Biochemist: The site on UPF0102 protein A7K91_02555 from Paenibacillus mixes greasy side chains with charged ones across helices, strands and loops. How does a nanobody cover the hydrophobic parts without leaving polar groups stripped of water and short of partners?

The target sequence is: MSDRRKKTGQLGEREACRRLIEEGYMIRDVNWRCRSGEIDVVAEVDNRIVFIEVRSRSISSLGRFGTAAESVDYRKMQKIRNVAAVYLRQKGLQERAVRFDVITVAFHLGSGDFGSRDGEVIEGGASPLIKDYRHYTGAF

The starting nanobody is: QLQLVESGGGLVQAGGSMRLSCAASGSIAGYQMGWHRQAPGKQRELVAAITSRRILYDDSVKGRFTISRDNTKNTVYLQMNSLKVEDTAVYYCARLILGGSPYLYWGQGTQVTVSS

Co-folded model of the target and the binder:
């Protein structure tokens, strides 16, 4: 994974956690892993355990998306469900109500680069601008 | 750089009580603060967490542990009552990420040992 895509994903997850806390969620885990895969965010609200897939993308200064993949495909959904089952068993939460959500975050990385020179994109210390944030509850 | 310093751990007999403190070098208001623990040979696990709106406890400690905070002192507390041998662990204070930082800032931890 390139450093840009890793940083993009980390920024999206941080924004998701920030918004979730503002909305009254408690964060249980971030980037939880097992042999079967990983879960981006595990949160809790109203006694419900919520497993959240965070999809991040960058948008160019011209409004173009860095990727077009906004949906979670069926195979990825099933993997997340399987990992969630492991999580619930490991934490002794098998009797809790659960929900599976998707959060999408679109933001502009960097500033001052209104074009590419030699294909270079400058990703400095500037804070990203969030262009779009969506939280799809019960998305799968 | 934020620093979190835990204190108050030590040795206690089963059935006893202990209070942990976590002093933060910066503001804790508006953040999710929490206590995690790591028993020997186990992964670090959430014990309790607190925001301005909510408190969460792991089921294993509900009714025995109380998390609280004092925003004027930038301090988080964990009151632990009716302690059990299985509560033996290193207890870590943590602050979760808000906007642009790594996921968590951890303290160095404080050992709690519950003897039978």
């Amino acid at each position: 994974m390139s450093d840009r895509r890793k940083k993009t994903g980390q920024l999206g997850e941080r924004e998701a956690c920030r918004r979730l806390i503002e909305e009254g969620y408690m964060i249980r885990d971030v980037n939880w892993r097992c042999r079967s895969g990983e879960i981006d965010v595990v949160a809790e609200v109203d006694n419900r355990i919520v497993f959240i897939e965070v999809r991040s993308r960058s948008i160019s200064s011209l409004g173009r998306f860095g990727t077009a993949a906004e949906s979670v495909d069926y195979r990825k959904m099933q993997k997340i469900r399987n990992v969630a089952a492991v999580y619930l068993r490991q934490k002794g939460l098998q009797e809790r109500a659960v929900r599976f959500d998707v959060i999408t975050v679109a933001f502009h990385l960097g500033s001052g680069d209104f074009g590419s020179r030699d294909g270079e994109v400058i990703e400095g210390g500037a804070s990203p601008l969030i262009k779009d944030y969506r939280h799809y509850t019960g998305a799968f | 750089q934020l620093q979190l310093v835990e204190s108050g751990g030590g040795l206690v007999q089963a059935g006893g009580s202990m209070r942990l403190s976590c002093a933060a070098s910066g503001s804790i208001a508006g953040y999710q603060m929490g206590w995690h623990r790591q028993a020997p040979g186990k992964q670090r696990e959430l014990v309790a967490a607190i925001t301005s709106r909510r408190i969460l406890y792991d089921d294993s400690v509900k009714g025995r542990f109380t998390i609280s905070r004092d925003n004027t002192k930038n301090t988080v507390y964990l009151q632990m009552n009716s302690l059990k041998v299985e509560d033996t662990a290193v207890y870590y204070c943590a602050r979760l990420i808000l906007g642009g930082s790594p996921y968590l800032y951890w303290g160095q931890g404080t050992q709690v040992t519950v003897s039978s």

Structural biologist: We have only predictions to go on, since every structure and outcome here is computed and none is measured. Numbering runs sequentially along each chain, without an antibody scheme. Initially, binder Gln32, Thr51, Arg54 and Leu56 surround target Met26, while CDR3 reaches target Glu13, Arg14, Ile27, Val30 and Asn31. Each variant is built on the best design so far, the incumbent, and compared with it.

Biochemist: What does Q32I/L98D, in CDR1 and CDR3, do?

Structural biologist: It is predicted to weaken binding greatly. Binder Gln32 originally hydrogen-bonds to the backbone of target Ile27, which an isoleucine side chain cannot do, and Leu98 grazes target Arg18. The variant has no reliable pose, and neither substitution can be blamed alone.

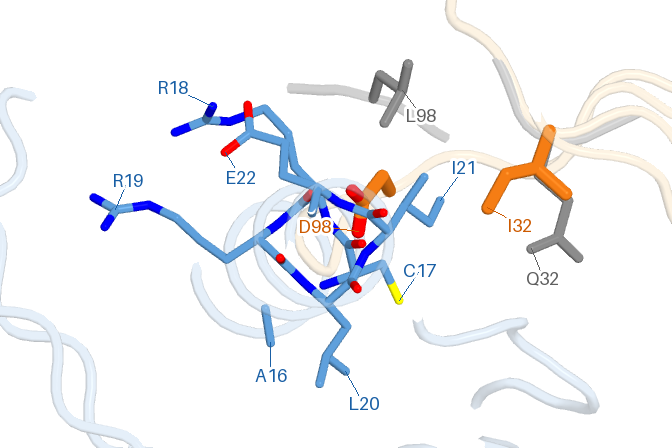
Q32I/L98D laid onto the earlier pose near target Ala16 to Glu22, with old side chains gray, new ones orange and target residues blue. These views use one predicted model apiece and draw its polar contacts as dashes; the discussion ignores those that don't recur across predictions.

Biochemist: And T51M/P102M, in CDR2 and CDR3?

Structural biologist: That pair is predicted to be severely damaging. In the incumbent, Thr51 rests against target Met26 and Pro102 brushes target Arg14. Longer side chains might crowd the interface, but the variant cannot be placed well enough to tell.

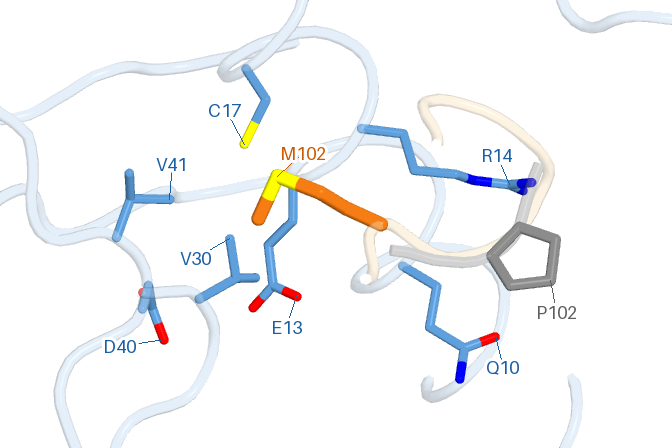
P102M laid onto the earlier pose, with target residues including Glu13, Arg14, Cys17 and Val30.

Biochemist: What about P102I alone?

Structural biologist: It is predicted to be neutral, so the starting design stays. Ile102 lies against target Glu13, Arg14 and Val30, and the pose shifts, bringing binder Gly30 and Tyr31 to the stretch around target Ile122. Binder Tyr103 loses its packing against target Asn31. New contacts need not bring a net gain.

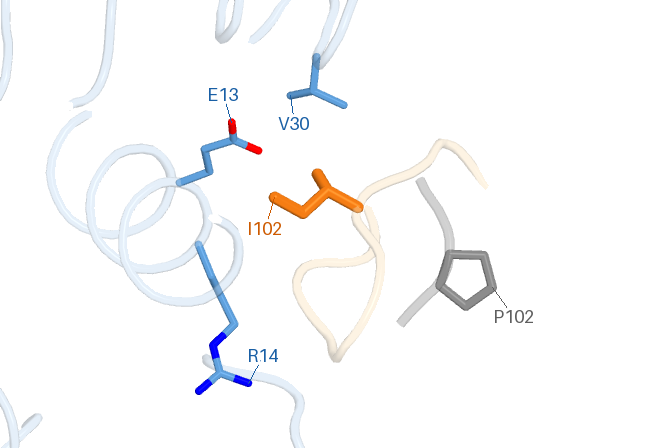
P102I beside target Glu13, Arg14 and Val30, with the old binder laid onto the new pose.

Biochemist: How does R54V/G99Q, in CDR2 and CDR3, fare?

Structural biologist: It is far inferior by the score. Beforehand, binder Arg54 leans on target Met26 and Gly99 just reaches target Arg14; afterwards, no dependable pose emerges. Replacing glycine could restrict the loop, though the two effects are not separated.

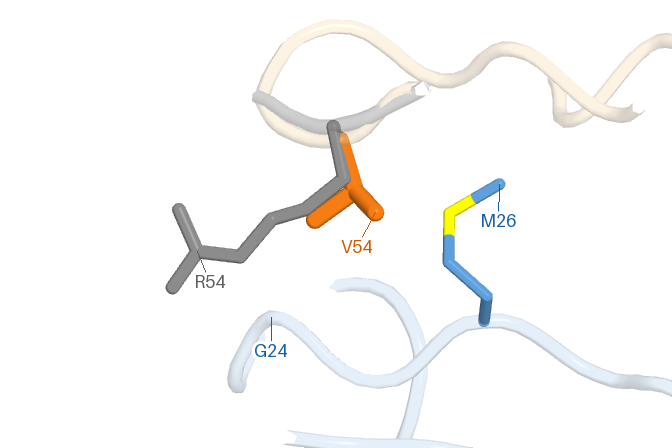
R54V laid onto the earlier pose near target Gly24 and Met26.

Biochemist: And L56I in CDR2?

Structural biologist: It is predicted to weaken binding sharply. Leu56 sits against target Met26 and Glu44, whereas the isoleucine variant finds no convincing placement. The two are isomers, so I infer that shape matters here: branching next to the backbone may fit poorly.

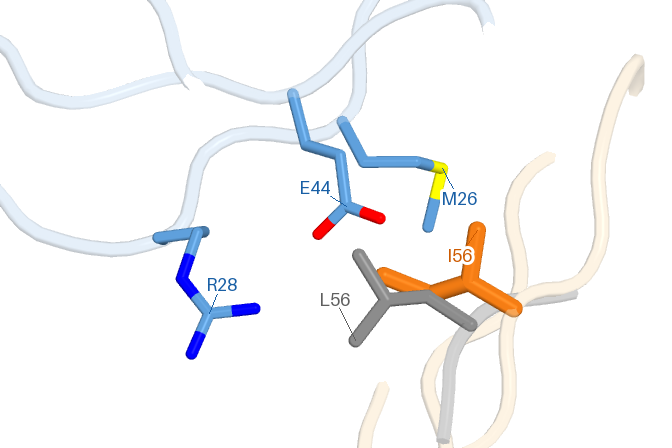
L56I with target Met26, Arg28 and Glu44.

Biochemist: What happens with R53K/Y103K, in CDR2 and CDR3?

Structural biologist: The pair is predicted to strengthen binding and becomes the incumbent. Lys53 keeps arginine's hydrogen bond to the backbone of target Glu22 and adds packing there. Lys103 gives up tyrosine's hydrogen bonds to target Glu13 and Asn31 and only skims Val30. Meanwhile, binder Ser101 settles against target Gln10, and Pro102 against target Arg14 and Cys17. CDR3 may seat better on the helix, but neither substitution earns separate credit.

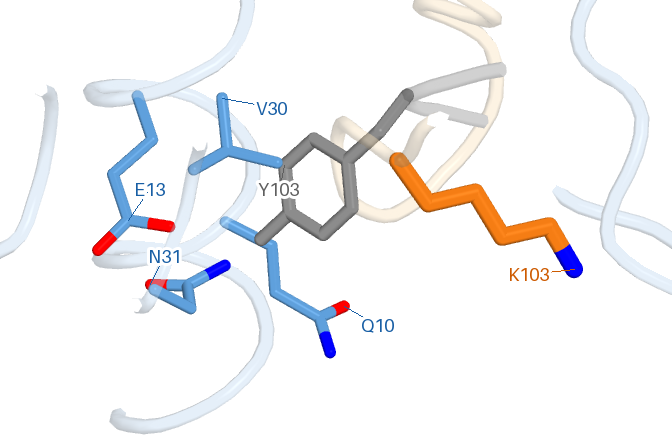
Y103K with target Gln10, Glu13, Val30 and Asn31.

Biochemist: What does R54K do on that background?

Structural biologist: It is predicted to be tolerated, without gain, so arginine stays. Lys54 still touches target Gly24 but trades packing against Met26 for a salt bridge with target Asp46. Those changes may roughly cancel.

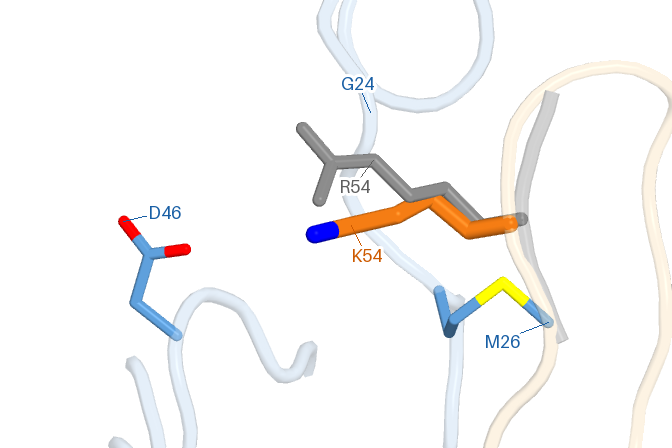
R54K with target Gly24, Met26 and Asp46.

Biochemist: And L104N in CDR3?

Structural biologist: This substitution is predicted to be deleterious and is dropped. Leu104 lightly contacts target Arg28 and Asp29, while asparagine holds no lasting contact. Even marginal hydrophobic cover seems useful here.

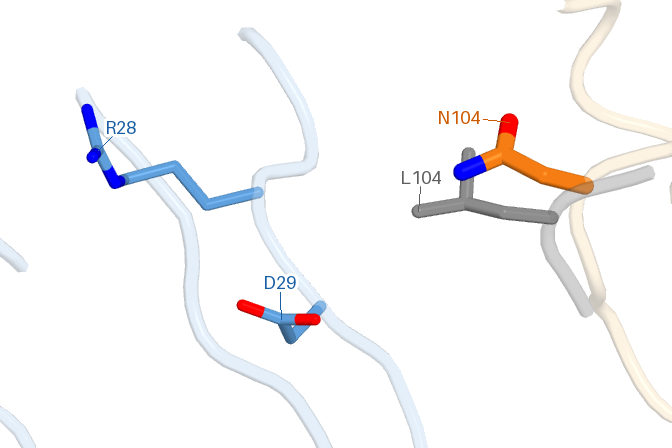
L104N with target Arg28 and Asp29.

Biochemist: How about L56Y/S101G, in CDR2 and CDR3?

Structural biologist: That variant is superior by the score, and both substitutions carry forward. Tyr56 keeps the contact with target Met26 but not Glu44, and Gly101 loosens contact with target Gln10. Binder Leu46 and Ala49 now meet Met26 in place of Gln32, Thr51 and Arg54, and framework Gln43 reaches target Gln90. The gain could reflect this repacking, glycine's flexibility, or both.

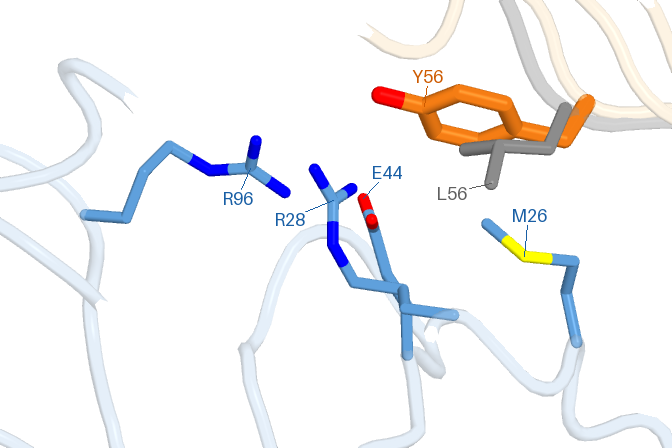
L56Y with target Met26, Arg28, Glu44 and Arg96.

Biochemist: What comes of K53V/R54P?

Structural biologist: It is predicted to be highly deleterious. In the incumbent, Lys53 lies against target Glu22, while Arg54 hydrogen-bonds to the backbone of target Gly24 and pairs with target Asp46. Neither replacement keeps a stable contact, and the pose changes. Proline beside a branched valine may distort CDR2.

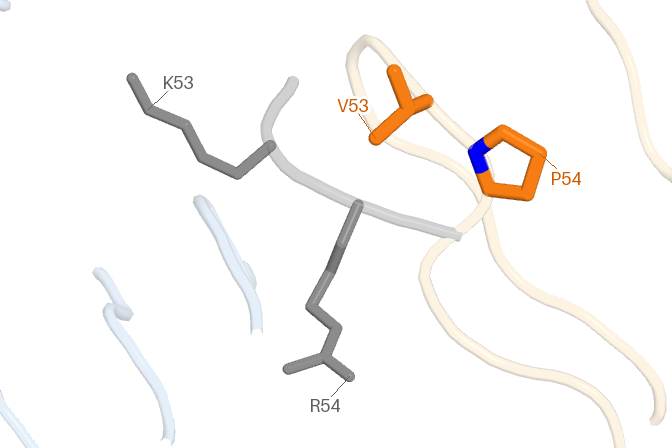
K53V/R54P with the old binder laid onto the new pose and no target residue near enough to draw.

Biochemist: And Y56N/G99T?

Structural biologist: By the score, it is much inferior. Asn56 still touches target Met26 and adds a hydrogen bond to target Glu44. However, Gly99's backbone hydrogen bond to target Arg14 gives way to one from Thr99 to the backbone of target Glu120. Binder Pro102 also leaves Arg14, and binder Leu46 leaves Met26 as Gln32 and Thr51 return to it. Losing hold of the helix may outweigh the new bonds.

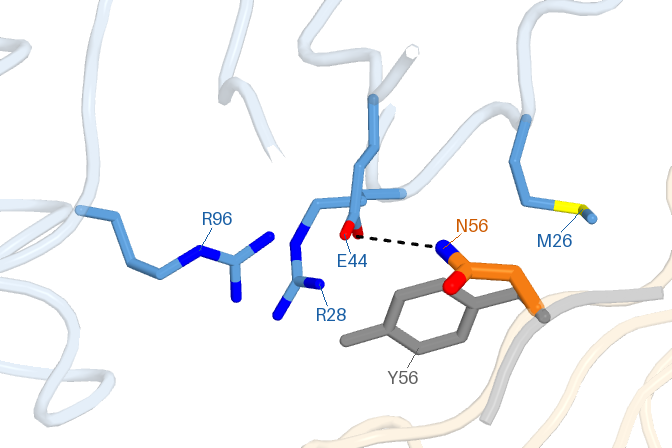
Y56N with target Met26, Arg28, Glu44 and Arg96.

Biochemist: What about G101N/L104D, both in CDR3?

Structural biologist: Together they are predicted to weaken binding drastically. Gly101 originally grazes target Gln10 and Arg14, and Leu104 skims target Arg28, Asp29 and Val30. Asp29 might repel the new aspartate, but without a trustworthy pose that is conjecture.

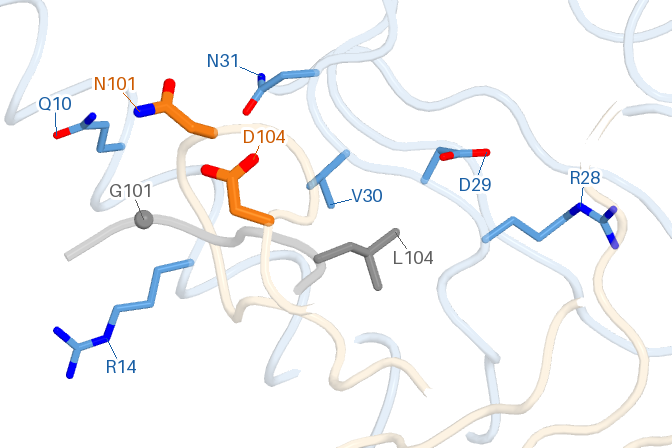
G101N/L104D laid onto the earlier pose near target Gln10, Arg14 and Arg28 to Asn31.

Biochemist: How does R54G/K103R compare?

Structural biologist: It is predicted to be neutral, leaving the incumbent in place. Arg103, like lysine, only brushes target Val30. Gly54 loses the hydrogen bond to target Gly24 and the salt bridge to target Asp46, which suggests that these attractive-looking interactions contribute little overall, perhaps because water competes for them.

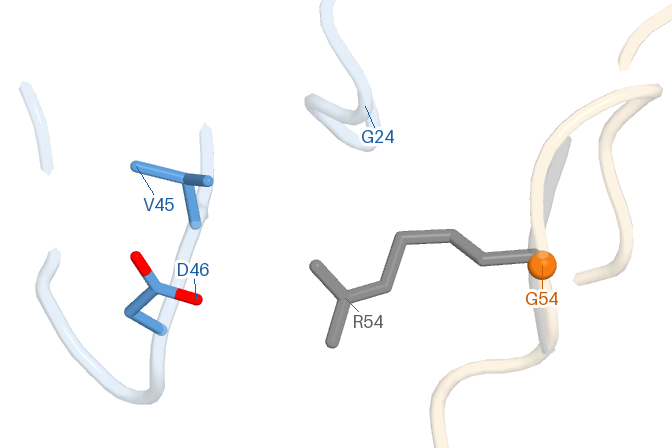
R54G with target Gly24, Val45 and Asp46.

Biochemist: And L104F?

Structural biologist: It is predicted to be beneficial and gives the new incumbent. Where leucine made glancing contact, Phe104 lies along target Ile27, Arg28, Asp29 and Val30. Binder Thr51 also gains target Ile21, while Gln43 leaves target Gln90. The broad ring probably covers both hydrophobic residues and the nonpolar portions of charged ones.

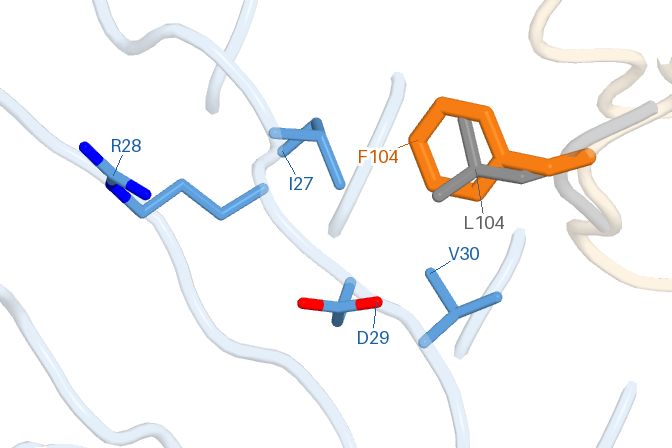
L104F with target Ile27, Arg28, Asp29 and Val30.

Biochemist: What does T51M/F104H do?

Structural biologist: That combination is predicted to be very damaging. Thr51 contacts target Ile21 and Phe104 covers the target strand in the incumbent, but the variant has no credible pose. Histidine is smaller and more polar than phenylalanine, and methionine may crowd its neighbours; either could be responsible.

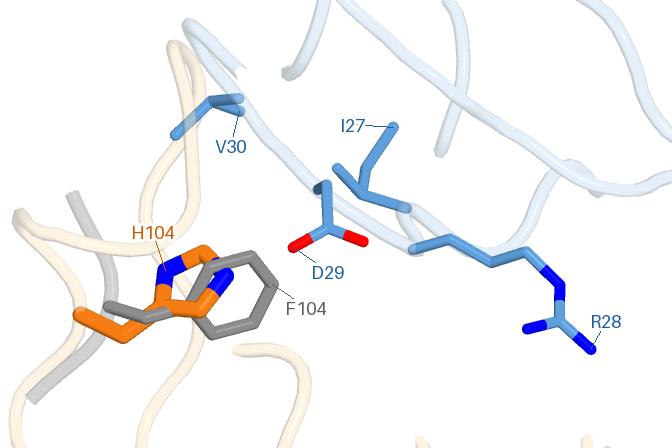
F104H laid onto the earlier pose beside target Ile27 to Val30.

Biochemist: Which design is best overall?

Structural biologist: The one carrying R53K/L56Y/S101G/Y103K/L104F. It is far superior to the start by the score, and its interface is predicted with confidence.

Its sequence is: QLQLVESGGGLVQAGGSMRLSCAASGSIAGYQMGWHRQAPGKQRELVAAITSKRIYYDDSVKGRFTISRDNTKNTVYLQMNSLKVEDTAVYYCARLILGGGPKFYWGQGTQVTVSS

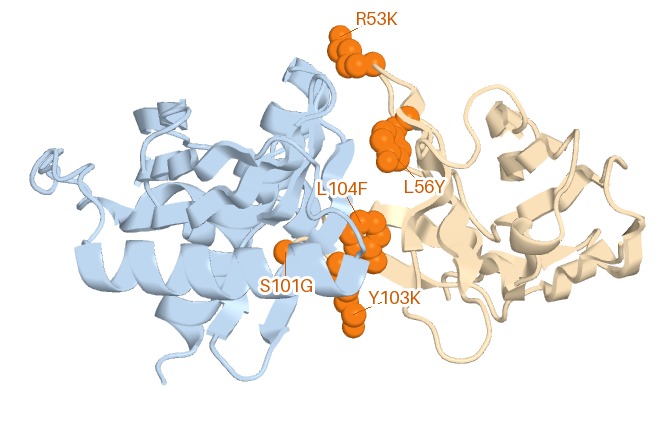
The final complex, with the target pale blue, the binder pale orange and side chains that differ from the start as orange spheres.

Biochemist: So what does this target want from a binder?

Structural biologist: The predictions favor well-fitted, largely nonpolar cover of the target strand from Met26 to Val30. Binder Leu46, Ala49 and Tyr56 surround Met26, Leu96 meets Ile27, and Gln32 supplies a hydrogen bond to that residue's backbone. Phenylalanine at binder position 104 is the only gain traced to a single substitution. Against the target helix, the favored design places Leu98, Gly99 and Pro102 around Arg14, with a compact Thr51 at Ile21 and Lys53 at Glu22.

Binder position 54 appears not to need its salt bridge, and 103 can do without tyrosine's hydrogen bonds. The predictions disfavor isoleucine at 56 and asparagine at 104. With less certainty, because the substitutions come in pairs, they also argue against methionine at 51, proline at 54, aspartate or histidine at 104, and replacing Gln32 or Gly99.